The target was a bacterial capsular biosynthesis protein.

Target sequence: MVSFVQTLFQSERQWERVLKQKTLCIDFDDTLRSRWDDSPIVGAAEALSKLKQEGYRIVIGSARINPKLWGDLVHFRIKDIKNWLDEHNIPYDDIVVYKPAAALYIDDKGYRFEGDWEKTYNDVRNLVG

Starting minibinder sequence: SDRDALKAAKDTIDDSASFVRYVRETPPEERHPATELRVVNTLRSDLEAHLEELRRIEAGGEYAPMARKLIRQAQALLEQLDEIEAIIKQ

Predicted structure:
């Protein structure tokens, strides 16, 4: 059954564009959950709730859902993350194990590329090494 | 860096704790023994490697309290992995 939102759009291509334009890919560790003490990052639940109310689609990504390690157990790992998010009232629309098409990627280790590879090279050396 | 190494160790500890819980709480008909044994071996190997690094960090002094805490947790998880390996092999 198509969703109510899909019913409002005249074509599948139109619906796909809306999803891509409003999708945020948000990292889990040190973006939503502190790796130190398992506590939620202050402000995350409120901000994501407001964003969902404004029509953004929230997709959670995590390197910890590694199919090479987990194999048949990937669904258990996803459920574990879902349980944590639900416990802390952090809303989401999906959890993925690959890099989705998104309007913005939010990650504590993110680097905003500004079209300058010489600058990027120098920034990498300063930030990582 | 030592901070990055502590975070990596914490990740493996969290993964191990989650996996131990999965084995203990999942009915036998829903489990995947071959995959579970492979994960046990991987997590044990990773925890042992992290213990070496954690002991080095503890000796360095700056992060010693955190390293000490993680050492205790990793050691406890190694024991729990042995216990659940027996469950998986039933």
């Amino acid at each position: 059954m198509v969703s109510f939102v899909q019913t409002l759009f005249q074509s599948e291509r139109q619906w796909e564009r809306v999803l891509k334009q409003k999708t945020l890919c948000i990292d889990f560790d040190d973006t939503l959950r502190s790796r130190w003490d398992d506590s939620p990052i202050v402000g995350a639940a409120e901000a994501l709730s407001k964003l969902k109310q404004e029509g953004y689609r929230i997709v959670i990504g995590s390197a910890r859902i590694n199919p090479k390690l987990w194999g048949d157990l990937v669904h258990f790992r996803i459920k574990d993350i879902k349980n944590w998010l639900d416990e802390h009232n952090i809303p989401y629309d999906d959890i993925v194990v690959y890099k989705p098409a998104a309007a913005l990627y939010i990650d504590d280790k993110g680097y905003r590329f500004e079209g300058d590879w010489e600058k990027t090279y120098n920034d990498v050396r300063n930030l990582v090494g | 860096s030592d901070r990055d190494a502590l975070k990596a160790a914490k990740d493996t500890i969290d993964d191990s704790a989650s996996f131990v819980r999965y084995v203990r709480e999942t009915p036998p008909e829903e489990r995947h023994p071959a995959t579970e044994l492979r994960v046990v071996n991987t997590l044990r190997s990773d925890l042992e490697a992290h213990l070496e690094e954690l002991r080095r960090i503890e000796a360095g002094g700056e992060y010693a309290p955190m390293a000490r805490k993680l050492i205790r947790q990793a050691q406890a998880l190694l024991e729990q992995l042995d216990e659940i390996e027996a469950i998986i092999k039933q």

Every structure described here was a computed model, and every binding outcome was a prediction rather than a measurement.

The first mutant carried Thr35Phe, in helix 2 of the binder, where threonine hydrogen-bonded to the target's Asp72 and rested against Leu73. It underperformed the starting design by a wide margin in silico. The mutant could not be placed reliably on the target, but a ring may have been too bulky for this position.

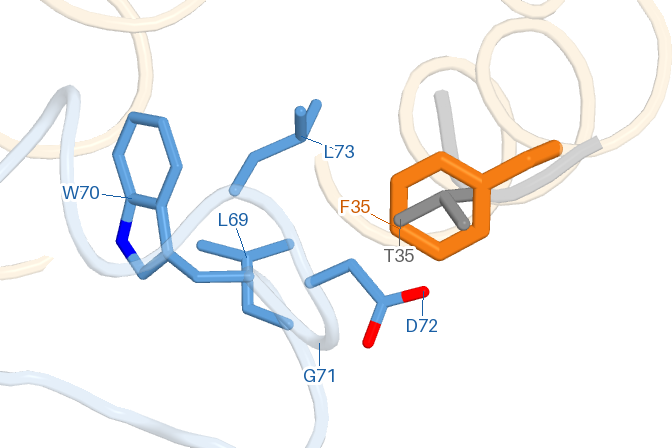
Thr35Phe near target Asp72 and Leu73, with the old side chain in gray, the new one in orange and target residues in blue. In every panel, a dashed line is a polar contact in that particular model; a bond that most other predictions lack is treated as absent in the text.

Val39Thr, a turn further along helix 2, replaced a valine that lay against target Trp70. This mutant underperformed the starting design and had no dependable modeled pose. Since the two side chains are similar in size, the likely cost was putting a hydroxyl in a nonpolar contact.

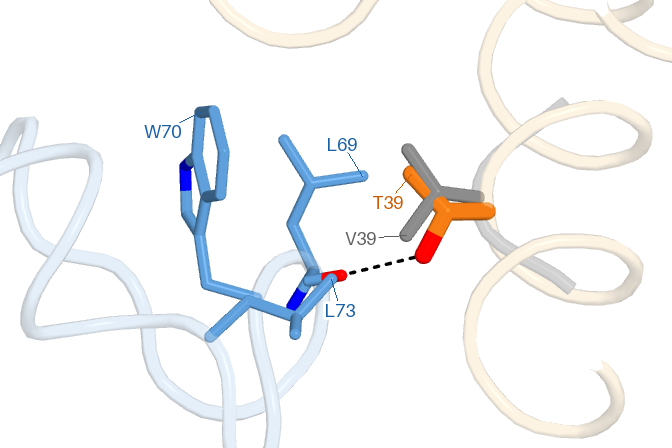
Val39Thr beside target Leu69, Trp70 and Leu73.

Arg38Tyr removed a helix 2 arginine that hydrogen-bonded to the target backbone at Lys68 and Leu69. In silico, it underperformed the starting design. Tyrosine only grazed Leu69, and the binder lost Thr35's bond to target Asp72 and Lys7's contact with target Trp36. The rigid ring probably could not mimic arginine's reach to the backbone.

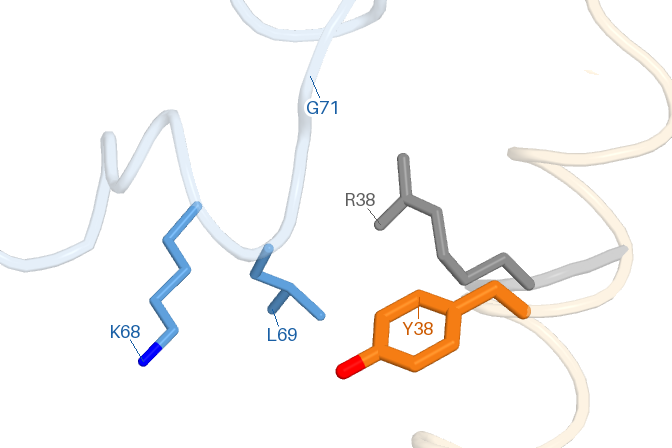
Arg38Tyr with target Lys68, Leu69 and Gly71.

Asp11Glu/Asp14Leu altered helix 1, where Asp11 formed salt bridges with target Arg35 and Arg64, and Asp14 with target Arg33. The pair heavily underperformed the starting design, and no trustworthy pose emerged. Losing a charge beside these arginines or lengthening the other acid could each have hurt.

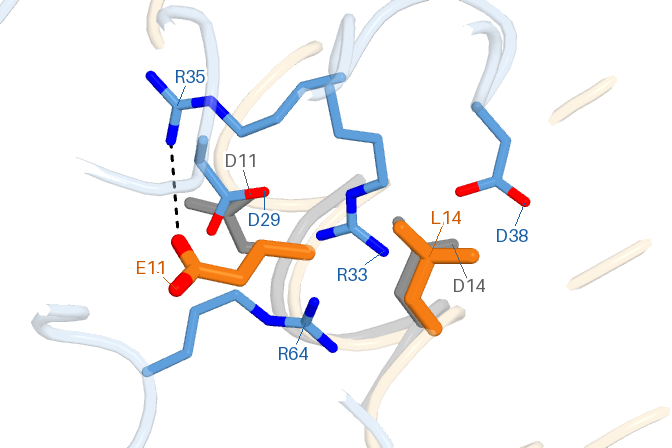
Asp11Glu/Asp14Leu among target Arg33, Arg35 and Arg64.

Lys7Glu reversed a charge in helix 1. The lysine paired with target Asp30 and touched Trp36, but also lay against the positively charged Arg35. The mutant outperformed the starting design in silico and became the current lead. Glutamate kept the packing and formed salt bridges with target Arg35 and Lys109, which apparently outweighed its closeness to Asp30.

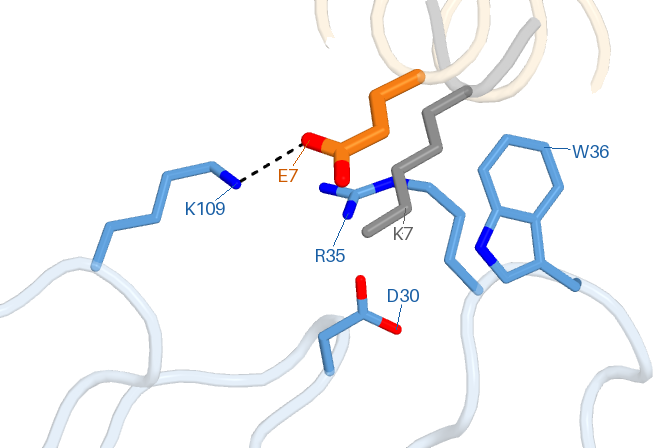
Lys7Glu with target Asp30, Arg35, Trp36 and Lys109.

Lys10Gln changed a helix 1 lysine that contacted target Arg35 and Trp36, hydrogen-bonded to the Arg35 backbone and sat near the like charge of Arg33. It ran about level with the current lead and was not kept. Glutamine retained the packing, so relief from repulsion may have offset the lost hydrogen bond.

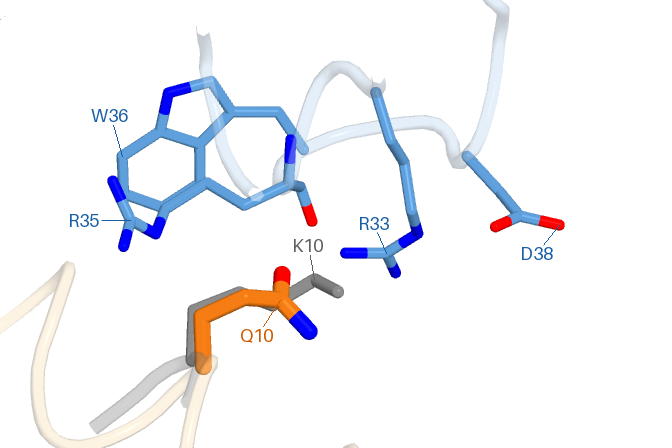
Lys10Gln beside target Arg33, Arg35 and Trp36.

Glu7Tyr/Asp11Ala removed two helix 1 acids, which between them formed salt bridges with target Arg35, Arg64 and Lys109. The mutant underperformed the current lead. Tyr7 lay against target Trp36, Ala11 scarcely reached Arg64, and binder Lys10 lost its packing. The missing charge pairs were the likely cause, though the two mutations' effects could not be separated.

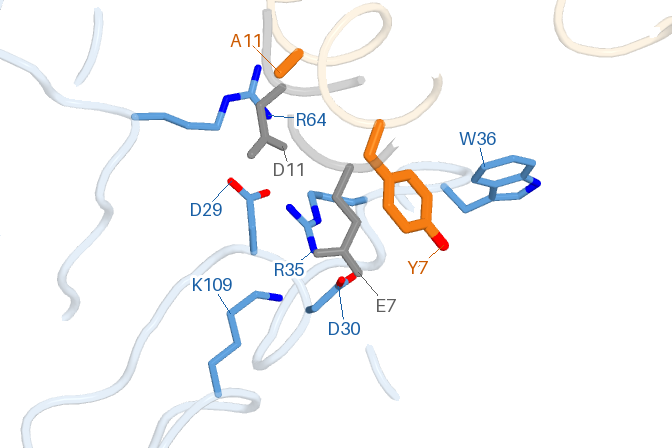
Glu7Tyr/Asp11Ala with target Arg35, Trp36, Arg64 and Lys109.

Ser18Ala deleted a helix 1 hydroxyl that hydrogen-bonded to target Asp80. In silico this outperformed the current lead, and it was carried forward with Lys7Glu. Alanine nestled against target Arg77, while binder Asp15 and Leu43 gained contact with target Leu69. A small nonpolar group may have let the helices settle more snugly.

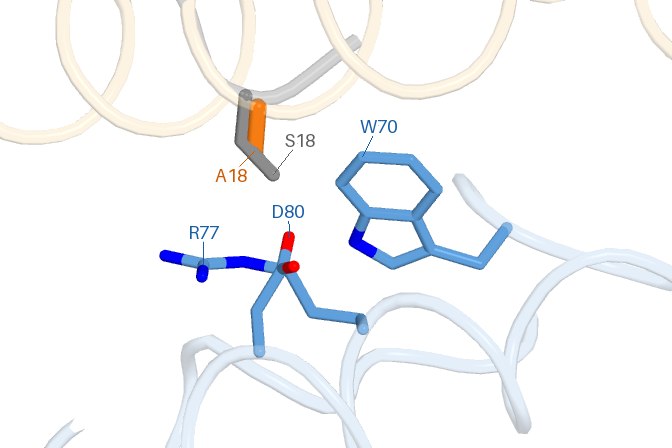
Ser18Ala near target Trp70, Arg77 and Asp80.

Asp15Ile replaced a helix 1 aspartate that formed salt bridges with target Arg64 and Arg77 and touched Leu69 and Trp70. It underperformed the current lead severely. The model gave no reliable placement, but a branched hydrocarbon would plausibly have left those arginines without a polar partner.

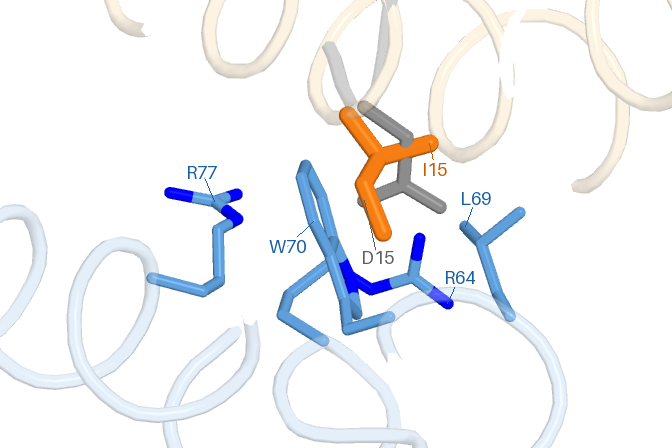
Asp15Ile, laid onto the earlier design's pose, with target Arg64, Leu69, Trp70 and Arg77.

Glu7Lys/Ala18Leu changed both the glutamate paired with target Arg35 and Lys109 and the alanine against target Arg77. This combination greatly underperformed the current lead in silico. Lys7 again paired with Asp30 while facing Arg35, Leu18 touched target Trp70, Phe76, Arg77 and Asp80, and binder Asp14 lost its bridge to target Arg33. Restoring lysine probably undid the earlier gain, and leucine may have added crowding.

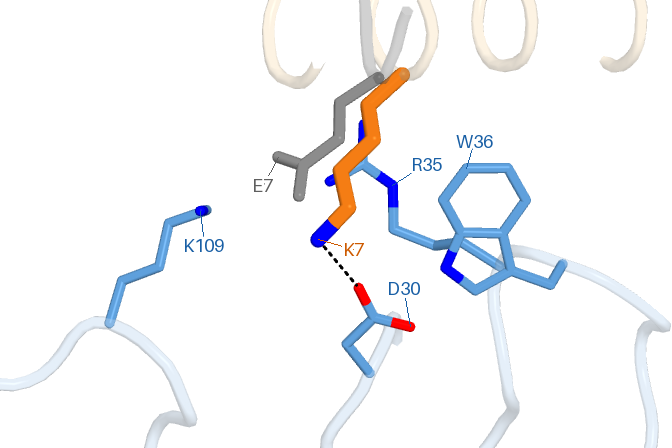
Glu7Lys with target Asp30, Arg35, Trp36 and Lys109.

Thr35Tyr returned to the helix 2 threonine that contacted target Asp72 and Leu73. By a large margin, it underperformed the current lead. Tyrosine hydrogen-bonded to the target backbone from Leu69 to Gly71 and touched Trp70 and Leu73, but the Asp72 bond disappeared, and binder Phe19 and His32 lost contact with Leu73. As with phenylalanine, bulk seemed to disturb the fit.

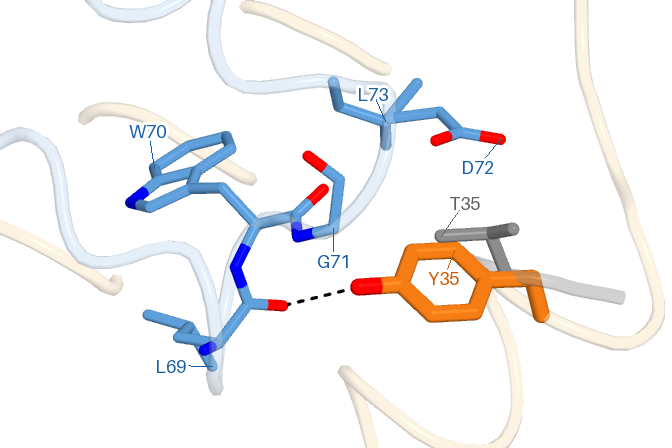
Thr35Tyr alongside target residues Leu69 to Leu73.

Tyr22Arg exchanged a helix 1 ring that rested on target Leu73 and Phe76. The mutant roughly matched the current lead in silico and was set aside. Arginine kept only the Phe76 contact, and binder Asp15, Val39 and Leu43 lost touch with target Leu69, suggesting that this packing had some leeway.

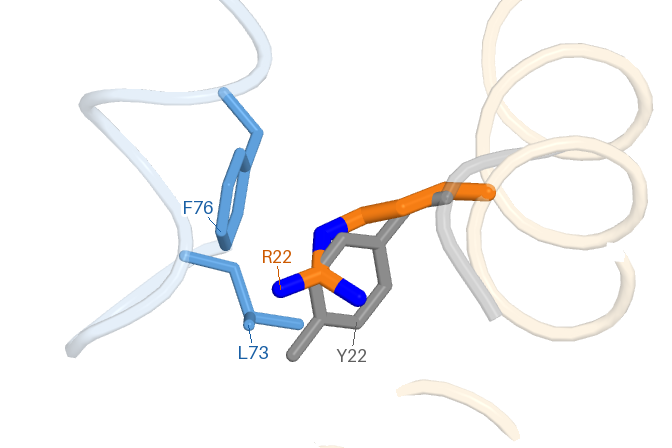
Tyr22Arg beside target Leu73 and Phe76.

Lys10Leu/Asp15Asn altered the lysine lying on target Arg35 and Trp36 and the aspartate bridging target Arg64 and Arg77. Predicted performance was about unchanged, so the current lead stood. Leu10 kept the packing, while Asn15 touched target Trp70 and hydrogen-bonded to Arg77. Binder Asp14 gained a bridge to Arg64, which may have helped a neutral but polar residue suffice at position 15.

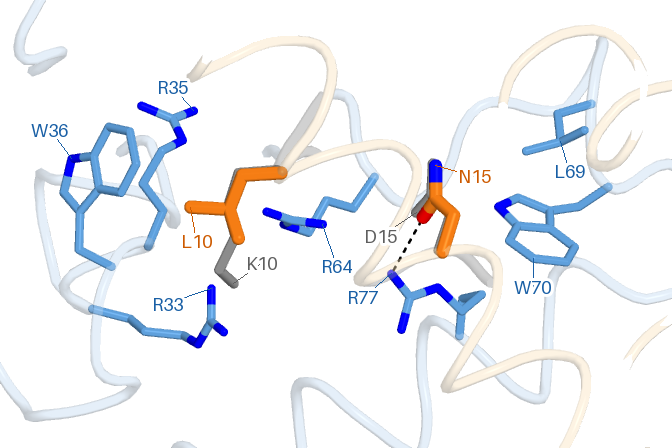
Lys10Leu/Asp15Asn with target Arg35, Trp36, Arg64, Trp70 and Arg77.

Tyr22Phe removed the hydroxyl from the binder ring on target Leu73 and Phe76. It performed on a par with the current lead and was not adopted. Phenylalanine preserved both contacts, so the hydroxyl appeared to contribute little.

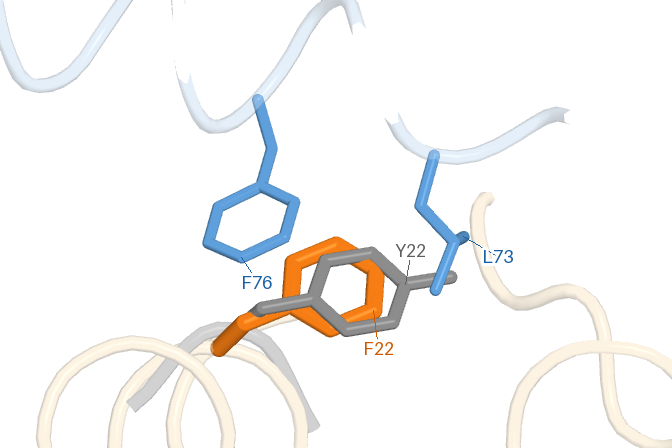
Tyr22Phe beside target Leu73 and Phe76.

Arg38Ile substituted the helix 2 arginine that reached the backbone of target Lys68 and Leu69. The result underperformed the current lead in silico. Isoleucine found no lasting partner, and binder His32 and Thr35 lost their contacts with target Asp72. Together with the tyrosine mutant, this suggested that arginine helped hold this stretch of the target against the binder.

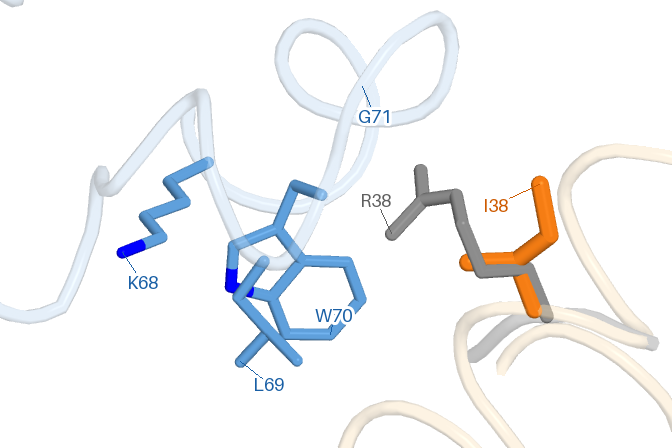
Arg38Ile near target Lys68, Leu69, Trp70 and Gly71.

Arg3Tyr/Phe19Ile changed two helix 1 residues, an arginine with no consistent target contact and a phenylalanine against target Trp70 and Leu73. The mutant outperformed the current lead in silico, and both mutations were kept. Tyr3 packed against and hydrogen-bonded to target Trp36, Ile19 retained the Trp70 contact, and target Arg64 switched its salt bridge from binder Asp11 to Asp14. The added Trp36 contact could have helped, but neither mutation was tested alone.

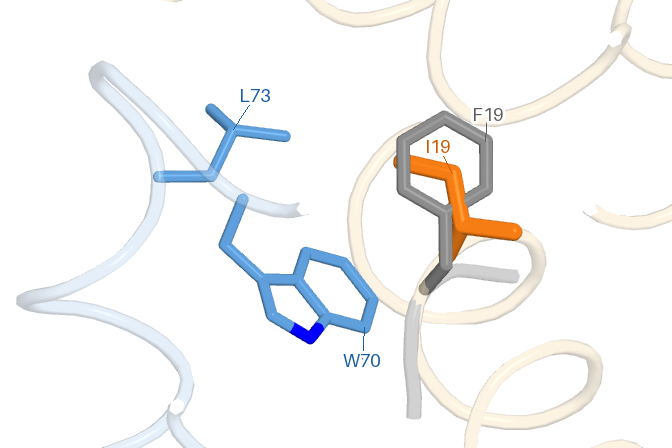
Phe19Ile with target Trp70 and Leu73.

Glu7Leu replaced the helix 1 glutamate paired with target Arg35 and Lys109. It underperformed the current lead. Leucine still touched Arg35 and Trp36 but could form no salt bridges, and binder Lys10 lost its packing against Arg35. Packing alone therefore seemed a poor substitute for negative charge here.

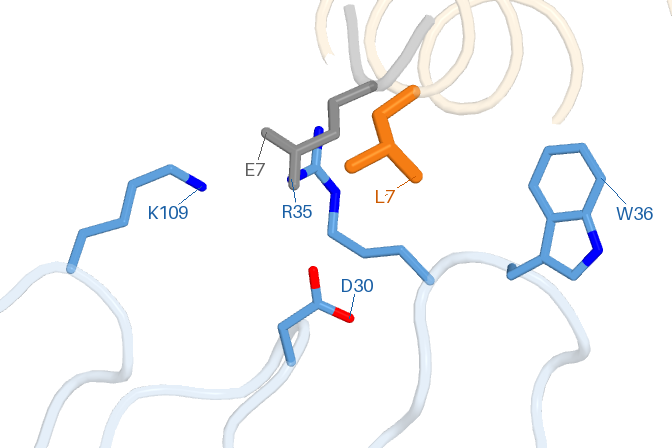
Glu7Leu among target Asp30, Arg35, Trp36 and Lys109.

Lys10Thr shortened the helix 1 side chain that lay on target Arg35 and Trp36 and bonded to the Arg35 backbone. In silico it was comparable to the current lead, which stayed in place. Threonine hydrogen-bonded to Arg35 and touched Trp36, and binder Leu6 also gained contact with Trp36, again pointing to a tolerant position.

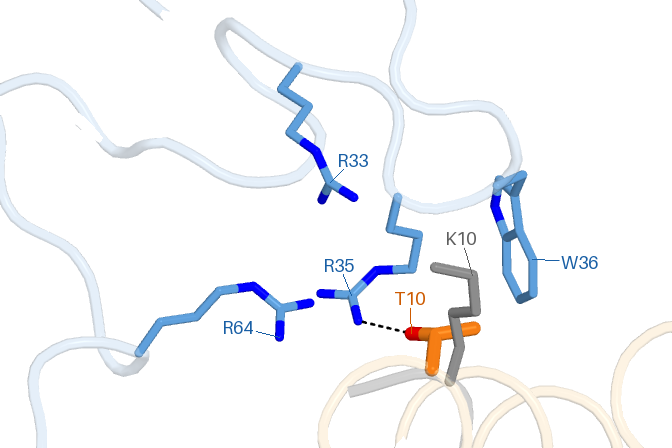
Lys10Thr near target Arg33, Arg35, Trp36 and Arg64.

The best design overall carried Arg3Tyr/Lys7Glu/Ser18Ala/Phe19Ile. It far outperformed the starting design in silico, with a confidently predicted interface.

Final sequence: SDYDALEAAKDTIDDSAAIVRYVRETPPEERHPATELRVVNTLRSDLEAHLEELRRIEAGGEYAPMARKLIRQAQALLEQLDEIEAIIKQ

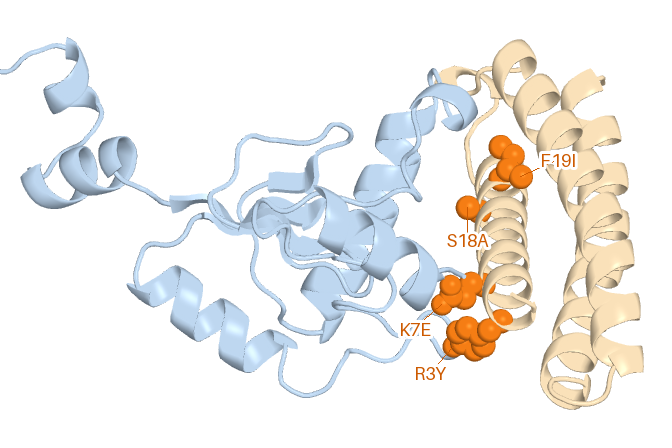
The whole final complex, with the target in pale blue, the binder in pale orange and the side chains of Arg3Tyr/Lys7Glu/Ser18Ala/Phe19Ile as orange spheres.

Taken together, the predictions favored an acidic face on binder helix 1, directed at target Arg33, Arg35, Arg64, Arg77 and Lys109. That meant glutamate at position 7 and aspartates at 11, 14 and 15, although 11 and 14 were varied only in double mutants and asparagine was tolerated at 15 alongside Lys10Leu. They also favored a small alanine at 18 and, as a pair, Tyr3 against target Trp36 and Ile19 against target Trp70. Binder positions 10 and 22 accepted varied side chains.

On helix 2, the models preferred a compact threonine at 35 for target Asp72, an arginine at 38 to reach the target backbone, and a nonpolar valine at 39 beside target Leu69 and Trp70. They disfavored lysine at 7, hydrophobic replacements for the interface acids, aromatic rings at 35, loss of the arginine at 38 and a hydroxyl at 39.